# Shaping a nanobody against the UPF0235 protein CRD36_13150

An arginine projects from a helix of CRD36_13150, a UPF0235 protein from Alphaproteobacteria, into a cluster of aromatic and polar side chains on our starting nanobody. Around it, the binding site runs along that helix and across to the target's N-terminal strand. All structures and binding effects described here come from computational prediction, not from experiments.

Target sequence: MPLTPQEKGVRLAIRLTPKASKNGFGAVEQTADGGAQVKAYVTTVPEDGKANKSLIKLLSKALKIPASQISVASGQTNRNKQILFDGAPDELMRRLGHWIEDLTP

Starting nanobody: DVQLQESGGGSVQAGGSLTLSCTASGLISSSNYFGWYRQAPGKERELIATIVDPRSIFYKDSVQGRFIITRDNTGDNTKSTVTLQMNRLKPEDTAVYYCNTFNLRTEADTWGQGTRVTVSS

The two are predicted to dock like this:
Amino acid sequence: MPLTPQEKGVRLAIRLTPKASKNGFGAVEQTADGGAQVKAYVTTVPEDGKANKSLIKLLSKALKIPASQISVASGQTNRNKQILFDGAPDELMRRLGHWIEDLTP
Amino acid sequence: DVQLQESGGGSVQAGGSLTLSCTASGLISSSNYFGWYRQAPGKERELIATIVDPRSIFYKDSVQGRFIITRDNTGDNTKSTVTLQMNRLKPEDTAVYYCNTFNLRTEADTWGQGTRVTVSS
Repeated sequence: MPLTPQEKGVRLAIRLTPKASKNGFGAVEQTADGGAQVKAYVTTVPEDGKANKSLIKLLSKALKIPASQISVASGQTNRNKQILFDGAPDELMRRLGHWIEDLTP
Repeated sequence: DVQLQESGGGSVQAGGSLTLSCTASGLISSSNYFGWYRQAPGKERELIATIVDPRSIFYKDSVQGRFIITRDNTGDNTKSTVTLQMNRLKPEDTAVYYCNTFNLRTEADTWGQGTRVTVSS
């Protein structure tokens, strides 16, 4: 599961590919350490946080969550990122979990 | 249809321990998200712990370090037992405890009937 609930929100594990041909999300990918992450693609370049800003906008649109409630918690300059969603962890886990299940047919 | 049955509630003195169990029957999958909630007299129901898998576990700050949630998906898929080990119990932990499951794929939402826990000072 690429989601980790916390007292004031939920963390989402992302592997971001910048300079992709299209914006979007791929499947859930298992990592070597037994974790999981969602593959994400943005067309923007990785410099000066542009790819991170595009990722936040893409997540905001897909999940209908205000961008102001979404931040990069770790991995600012790394393709492997932890994204924090602010809010009630129960409601966010249900909503984000449902979205993740829809990515895996 | 999914049904949940809680057990393990009872009375204990402060500092004691109890183990709650939630046995789920019916169609349970890896898409099921389990939670323990509690409701003290005159209070709103509150989420205290959740589990999807061993790497996705939440504890409310007031119970973290004292309570342990585990999930055992025995055998071939259709049964799950979710356990709440409650240690160092305080009078403030007195409540009815409810098990819940939510299926992340179908959004089916199921609640148990609750089990009462009383912690005496």

Residues are numbered sequentially along each chain, not by an antibody scheme, which makes that target arginine R94. Each step makes substitutions in the nanobody and is compared with the best design so far.

## Step 1: Y59K and R105A

Binder Y59 grazes target E7, while binder R105 forms a salt bridge with target E101 and hydrogen bonds with H98, E101 and T104. What do lysine and alanine do in their places?

Prediction: The pair is expected to reduce affinity sharply. A105 keeps only packing against E101, and K59 finds no steady partner. Losing a long, positive side chain beside E101 may be costly, though K59 could share the blame.

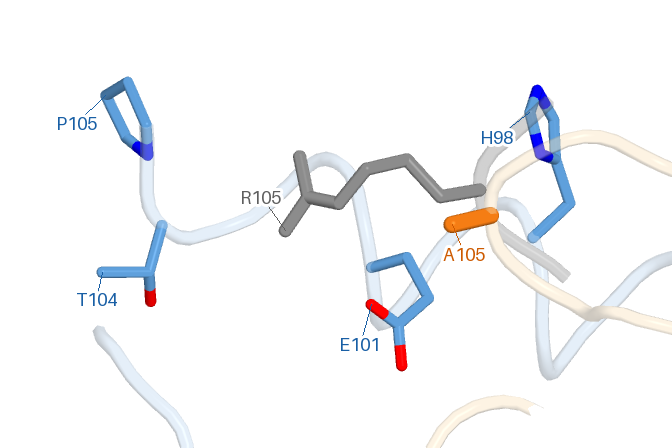
R105A near target H98, E101 and T104, with the old side chain gray, the new one orange and target residues blue. Here and below, any dashes link polar atoms that lie close in one sampled model; the discussion ignores those that don't recur across predictions.

## Step 2: F58S and L104A

Binder F58 lies against target P5, Q6, E7 and P89, and binder L104 against target G97 and E101. How do smaller side chains fare?

Prediction: They are predicted to be severely damaging. The nanobody cannot be placed reliably, plausibly because both patches lose nonpolar surface.

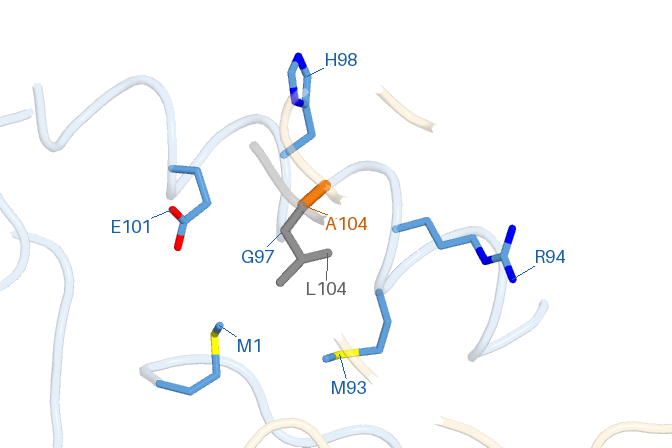
L104A, overlaid on the earlier pose, near target G97, H98 and E101.

## Step 3: Y33E and L104I

Binder Y33 rests on target M93 and R94. What if it becomes glutamate while binder L104, over target G97 and E101, becomes isoleucine?

Prediction: This is expected to reduce affinity greatly, and no dependable pose emerges. A charge beside M93 or a differently branched side chain at 104 could be responsible.

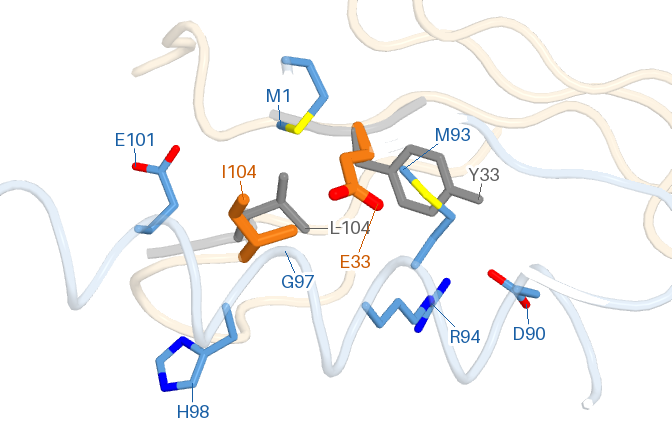
L104I and Y33E, overlaid on the earlier pose, near target M93, R94 and G97.

## Step 4: E107S

In CDR3, E107 leans on target H98. What happens with a small, neutral serine?

Prediction: E107S is expected to enhance affinity and is carried forward. Serine only brushes H98, while binder R55 gains a hydrogen bond to the backbone of target G34. Removing a negative charge near a helix bearing the acidic E101 may be what helps.

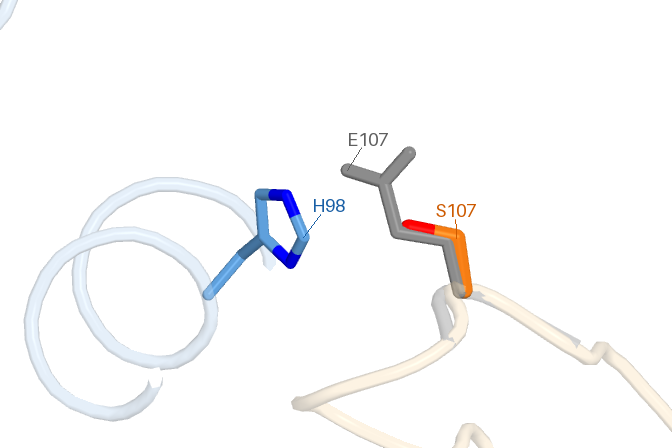
E107S beside target H98.

## Step 5: F58Y and F102Y

Binder F58 covers target P5, Q6, E7 and P89, and binder F102 sits against target R94. What does a hydroxyl on each ring do?

Prediction: The combination is predicted to be damaging. Both rings keep their packing and Y58 hydrogen-bonds to E7, but binder Y37, R55 and R105 lose hydrogen bonds. Those losses may outweigh the gain, and neither substitution can be singled out.

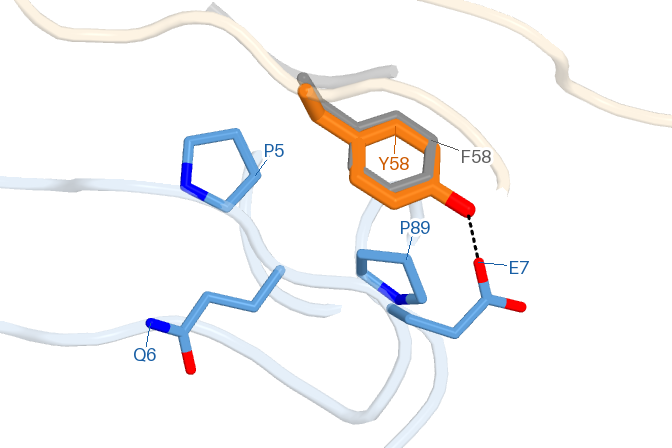
F58Y among target P5, Q6, E7 and P89.

## Step 6: S107G

Binder S107 hardly reaches target H98. Does removing its side chain matter?

Prediction: Glycine is predicted to be tolerated, without benefit, so serine stays. G107 makes no lasting contact, suggesting that the serine side chain contributes little here.

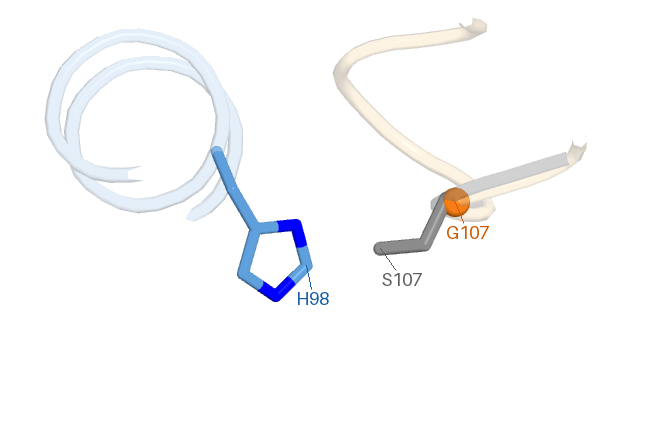
S107G near target H98.

## Step 7: V52F and D53I

In CDR2, V52 touches target M1 and D53 hydrogen-bonds to that residue's backbone. How does a more hydrophobic pair do?

Prediction: A large reduction in affinity is expected. F52 still meets M1, but I53 only skims it, and binder Y33 and R55 lose contacts. Isoleucine's side chain cannot hydrogen-bond, and the added ring may crowd the loop.

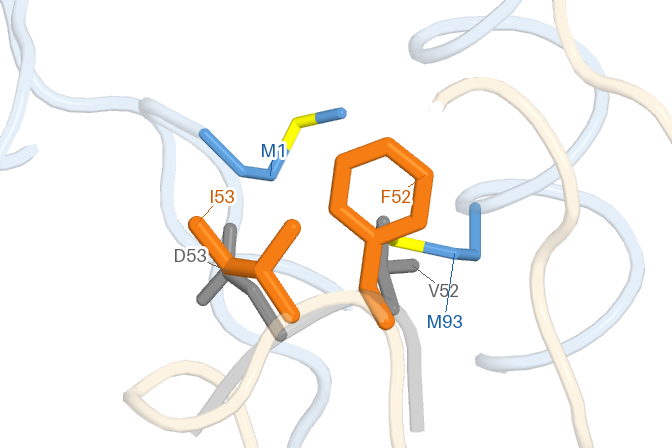
V52F and D53I near target M1 and M93.

## Step 8: D109W

Binder D109 forms a salt bridge with target R94. What follows when tryptophan replaces it?

Prediction: D109W is predicted to be highly damaging. The ring settles against target D90 and M93 and the nanobody shifts, gaining some contacts but losing those of binder S31, Y33 and Y37 with target E101, R94 and D90, respectively. The new packing apparently cannot repay the lost charge pair and disturbed fit.

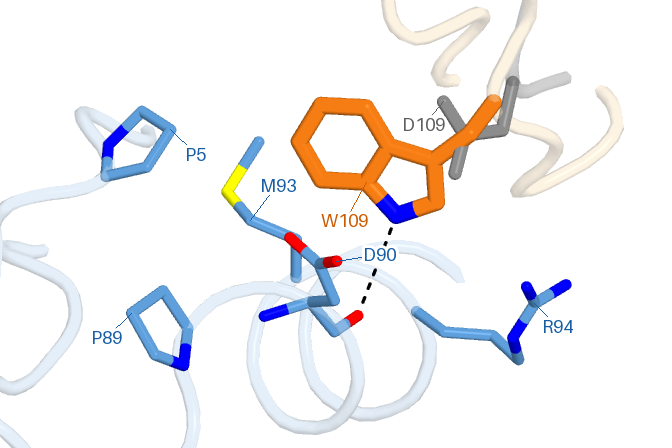
D109W near target D90, M93 and R94, with the old binder overlaid on the new pose.

## Step 9: F102Y and L104F

Binder F102 contacts target R94, and binder L104 covers target G97 and E101. What if both grow?

Prediction: Together they are expected to enhance affinity, and both are kept. F104 additionally reaches target M1, M93 and R94. Y102 packs against target H98, and both it and binder S107 hydrogen-bond there, although binder Y37 and R105 lose hydrogen bonds. Lacking a side chain, G97 probably leaves room for a broad ring, but the credit belongs to the pair.

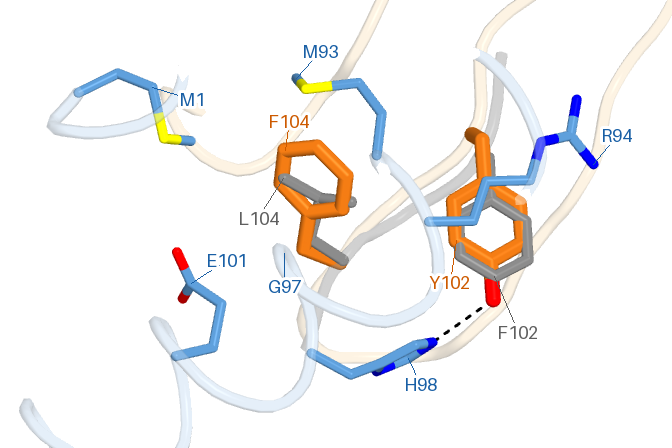
L104F and F102Y with target M1, M93, R94, G97, H98 and E101.

## Step 10: I57L

Binder I57 makes only glancing contact with target P5. Does leucine change anything?

Prediction: Affinity is expected to hold steady, and I57 remains. Leucine grazes target T4 and P5, while binder R105 loses its packing on target E101. Position 57 seems peripheral.

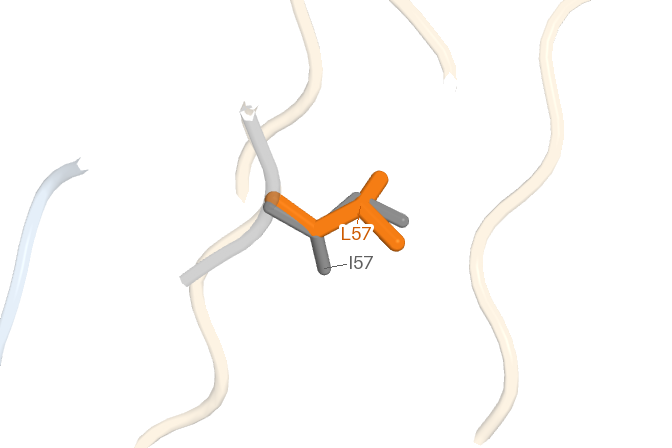
I57L, with no target residue close enough to be drawn.

## Step 11: Y59I and S107L

Binder Y59 brushes target E7, and binder S107 now hydrogen-bonds to target H98. How do aliphatic replacements fare?

Prediction: The pair is predicted to be advantageous and joins the best design so far. I59 still scarcely touches E7, while L107 lies against H98 and binder Y102 loses its contacts there. Leucine may cover the histidine ring well, though these contacts do not clearly explain the gain.

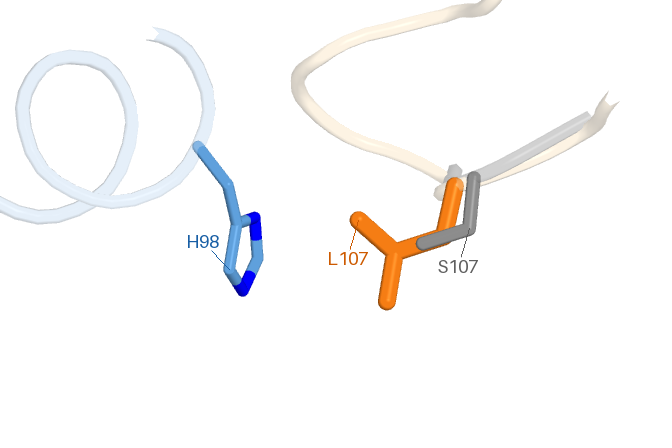
S107L beside target H98.

## Step 12: Y102S and F104A

Binder Y102 rests on target R94, and binder F104 spans target M1, M93, R94, G97 and E101. What happens without the rings?

Prediction: Their removal is expected to reduce affinity steeply. No reliable binding arrangement is found, suggesting that packing from this part of CDR3 holds the nanobody on the helix.

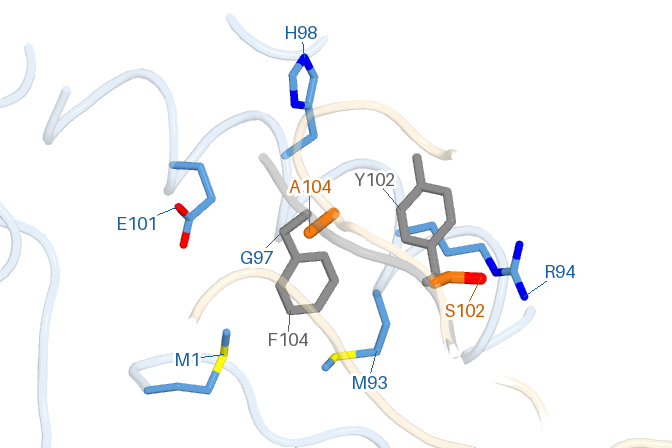
F104A and Y102S, overlaid on the earlier pose, near target M93, R94 and G97.

## Step 13: R105K

Binder R105 pairs with the charge of target E101 and hydrogen-bonds to the backbone of target T104. How does lysine compare?

Prediction: The swap is predicted to be tolerated but no better, so arginine stays. K105 lies against E101 without either polar interaction. Length and positive charge may matter more than those particular bonds.

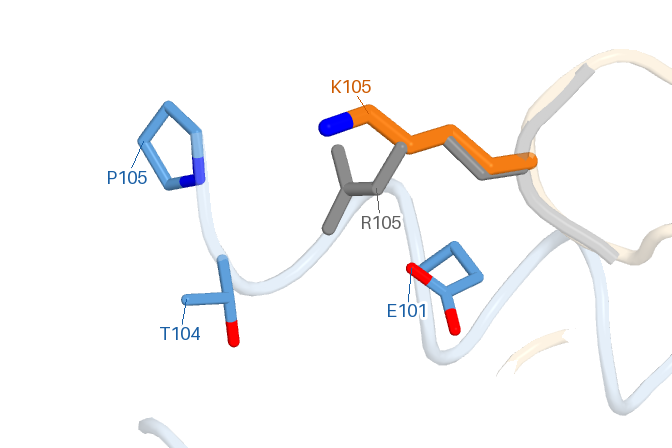
R105K near target E101, T104 and P105.

## Step 14: F58H and L107Q

Binder F58 meets target P5, Q6, E7 and P89, while binder L107 covers target H98. What do polar alternatives bring?

Prediction: Little change in affinity is expected, and neither is adopted. H58 loses P89 but hydrogen-bonds to E7, Q107 packs and hydrogen-bonds at H98, and binder R55 loses its bond to target G34. The gains and losses appear to balance.

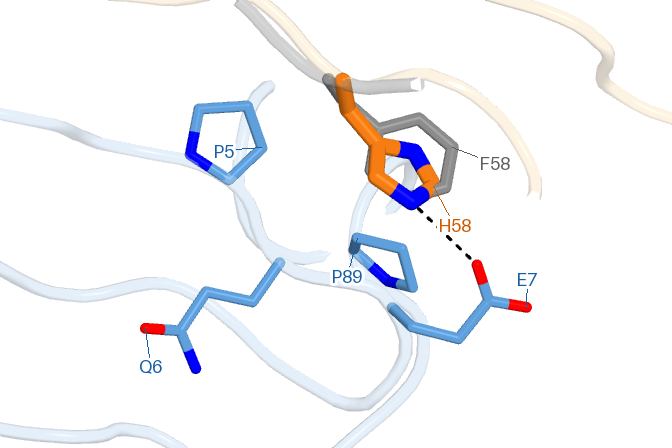
F58H among target P5, Q6, E7 and P89.

## Step 15: Y102G and F104R

Binder Y102 touches target R94, and binder F104 fills the space around target G97, next to E101. How do glycine and arginine fare?

Prediction: They are predicted to be very damaging, leaving no trustworthy pose. Arginine may suit the nearby target methionines poorly, and glycine removes packing and may loosen the loop.

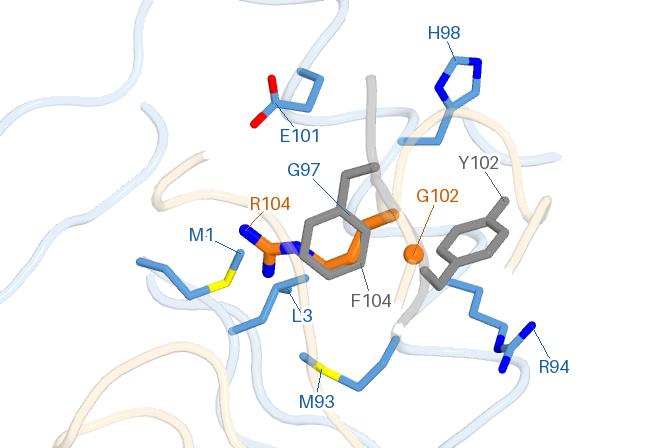
F104R and Y102G, overlaid on the earlier pose, near target M1, M93, R94 and E101.

## Step 16: I59N and Y102N

Binder I59 skims target E7, and binder Y102 lies along target R94. What if both become asparagine?

Prediction: This is expected to reduce affinity substantially. Both contacts persist, but binder Y33 parts from R94 and binder R105 loses its bond to target T104. A ring at 102 may support its neighbors, although an effect of N59 cannot be excluded.

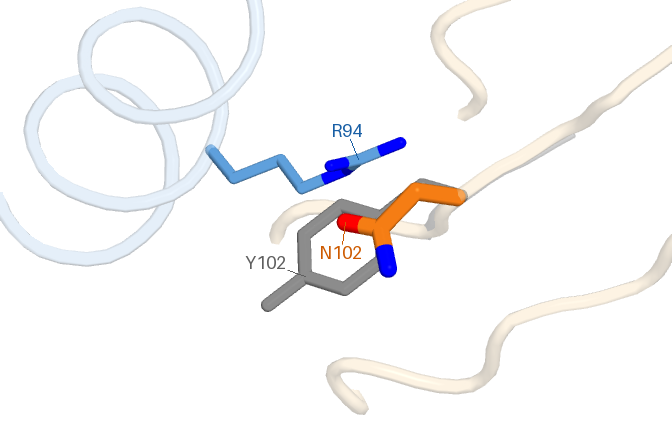
Y102N beside target R94.

## Step 17: N100D

Binder N100 hydrogen-bonds to target R94. What does a negative charge do here?

Prediction: N100D is predicted to be tolerated, with no clear gain, and is not kept. A salt bridge forms, but the cost of burying another charge, where binder D109 already pairs with R94, may cancel its value.

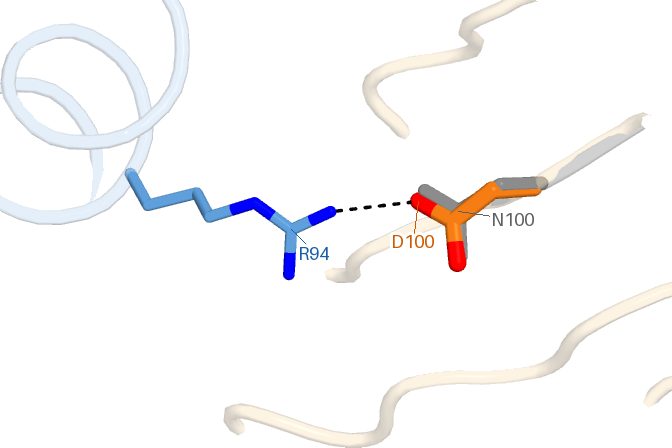
N100D beside target R94.

## Step 18: Y33I and L107H

Binder Y33 contacts target M93 and R94, and binder L107 contacts target H98. How do isoleucine and histidine compare?

Prediction: Affinity is expected to stay about level, so the best design so far stands. I33 keeps only M93, while H107 both packs against H98 and hydrogen-bonds to it. Either both substitutions matter little or their effects offset each other.

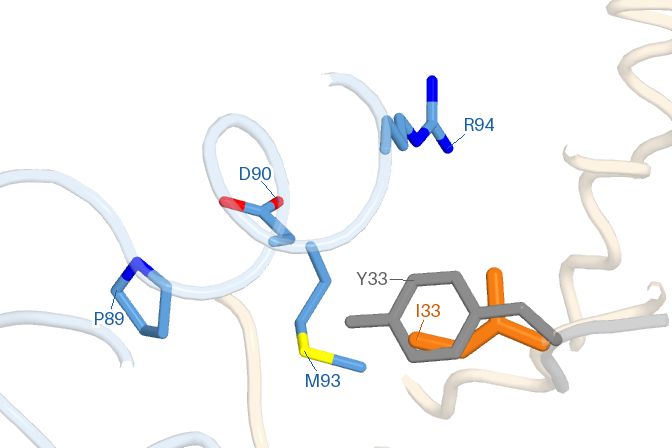
Y33I near target P89, D90, M93 and R94.

## The final design

The overall best comes from step 11. It differs from the start by Y59I, F102Y, L104F and E107L, which together are expected to enhance affinity greatly, and its interface is predicted with confidence.

Final nanobody: DVQLQESGGGSVQAGGSLTLSCTASGLISSSNYFGWYRQAPGKERELIATIVDPRSIFIKDSVQGRFIITRDNTGDNTKSTVTLQMNRLKPEDTAVYYCNTYNFRTLADTWGQGTRVTVSS

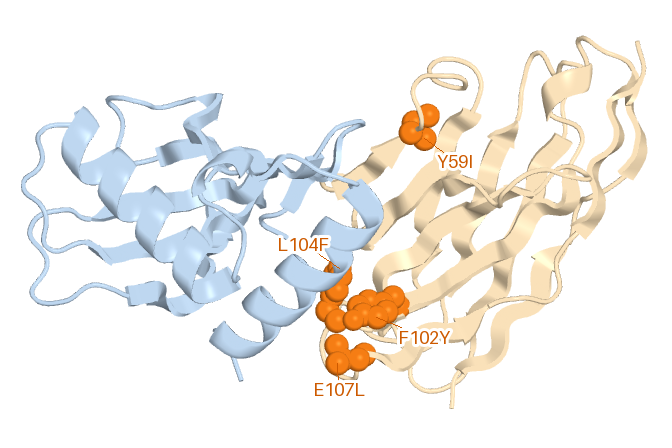
The final complex, with the target pale blue, the binder pale orange and side chains that differ from the start as orange spheres.

## What this target wants

The predictions favor a CDR3 that covers the target helix with large side chains. The best combination has tyrosine at binder position 102 against target R94, and phenylalanine at 104 over target G97, reaching M1 and M93. Around them, the predictions favor aspartate at 109 to pair with target R94, and a long, positive residue at 105 beside target E101. Binder position 107, facing target H98, accepts varied uncharged side chains, and serine does better there than glutamate.

Toward the target's N-terminus, the favored designs keep a ring at binder position 58 over target P5, Q6 and E7, and binder V52 and D53 beside target M1. Binder position 33 offers target M93 a nonpolar surface, from tyrosine or isoleucine.

The predictions argue against tryptophan at 109, small residues at 58, 102, 104 or 105, glutamate at 33, arginine at 104, lysine or asparagine at 59, and a bulky hydrophobic pair at 52 and 53. Apart from D109W, these warnings come from paired substitutions, so each position's share remains uncertain.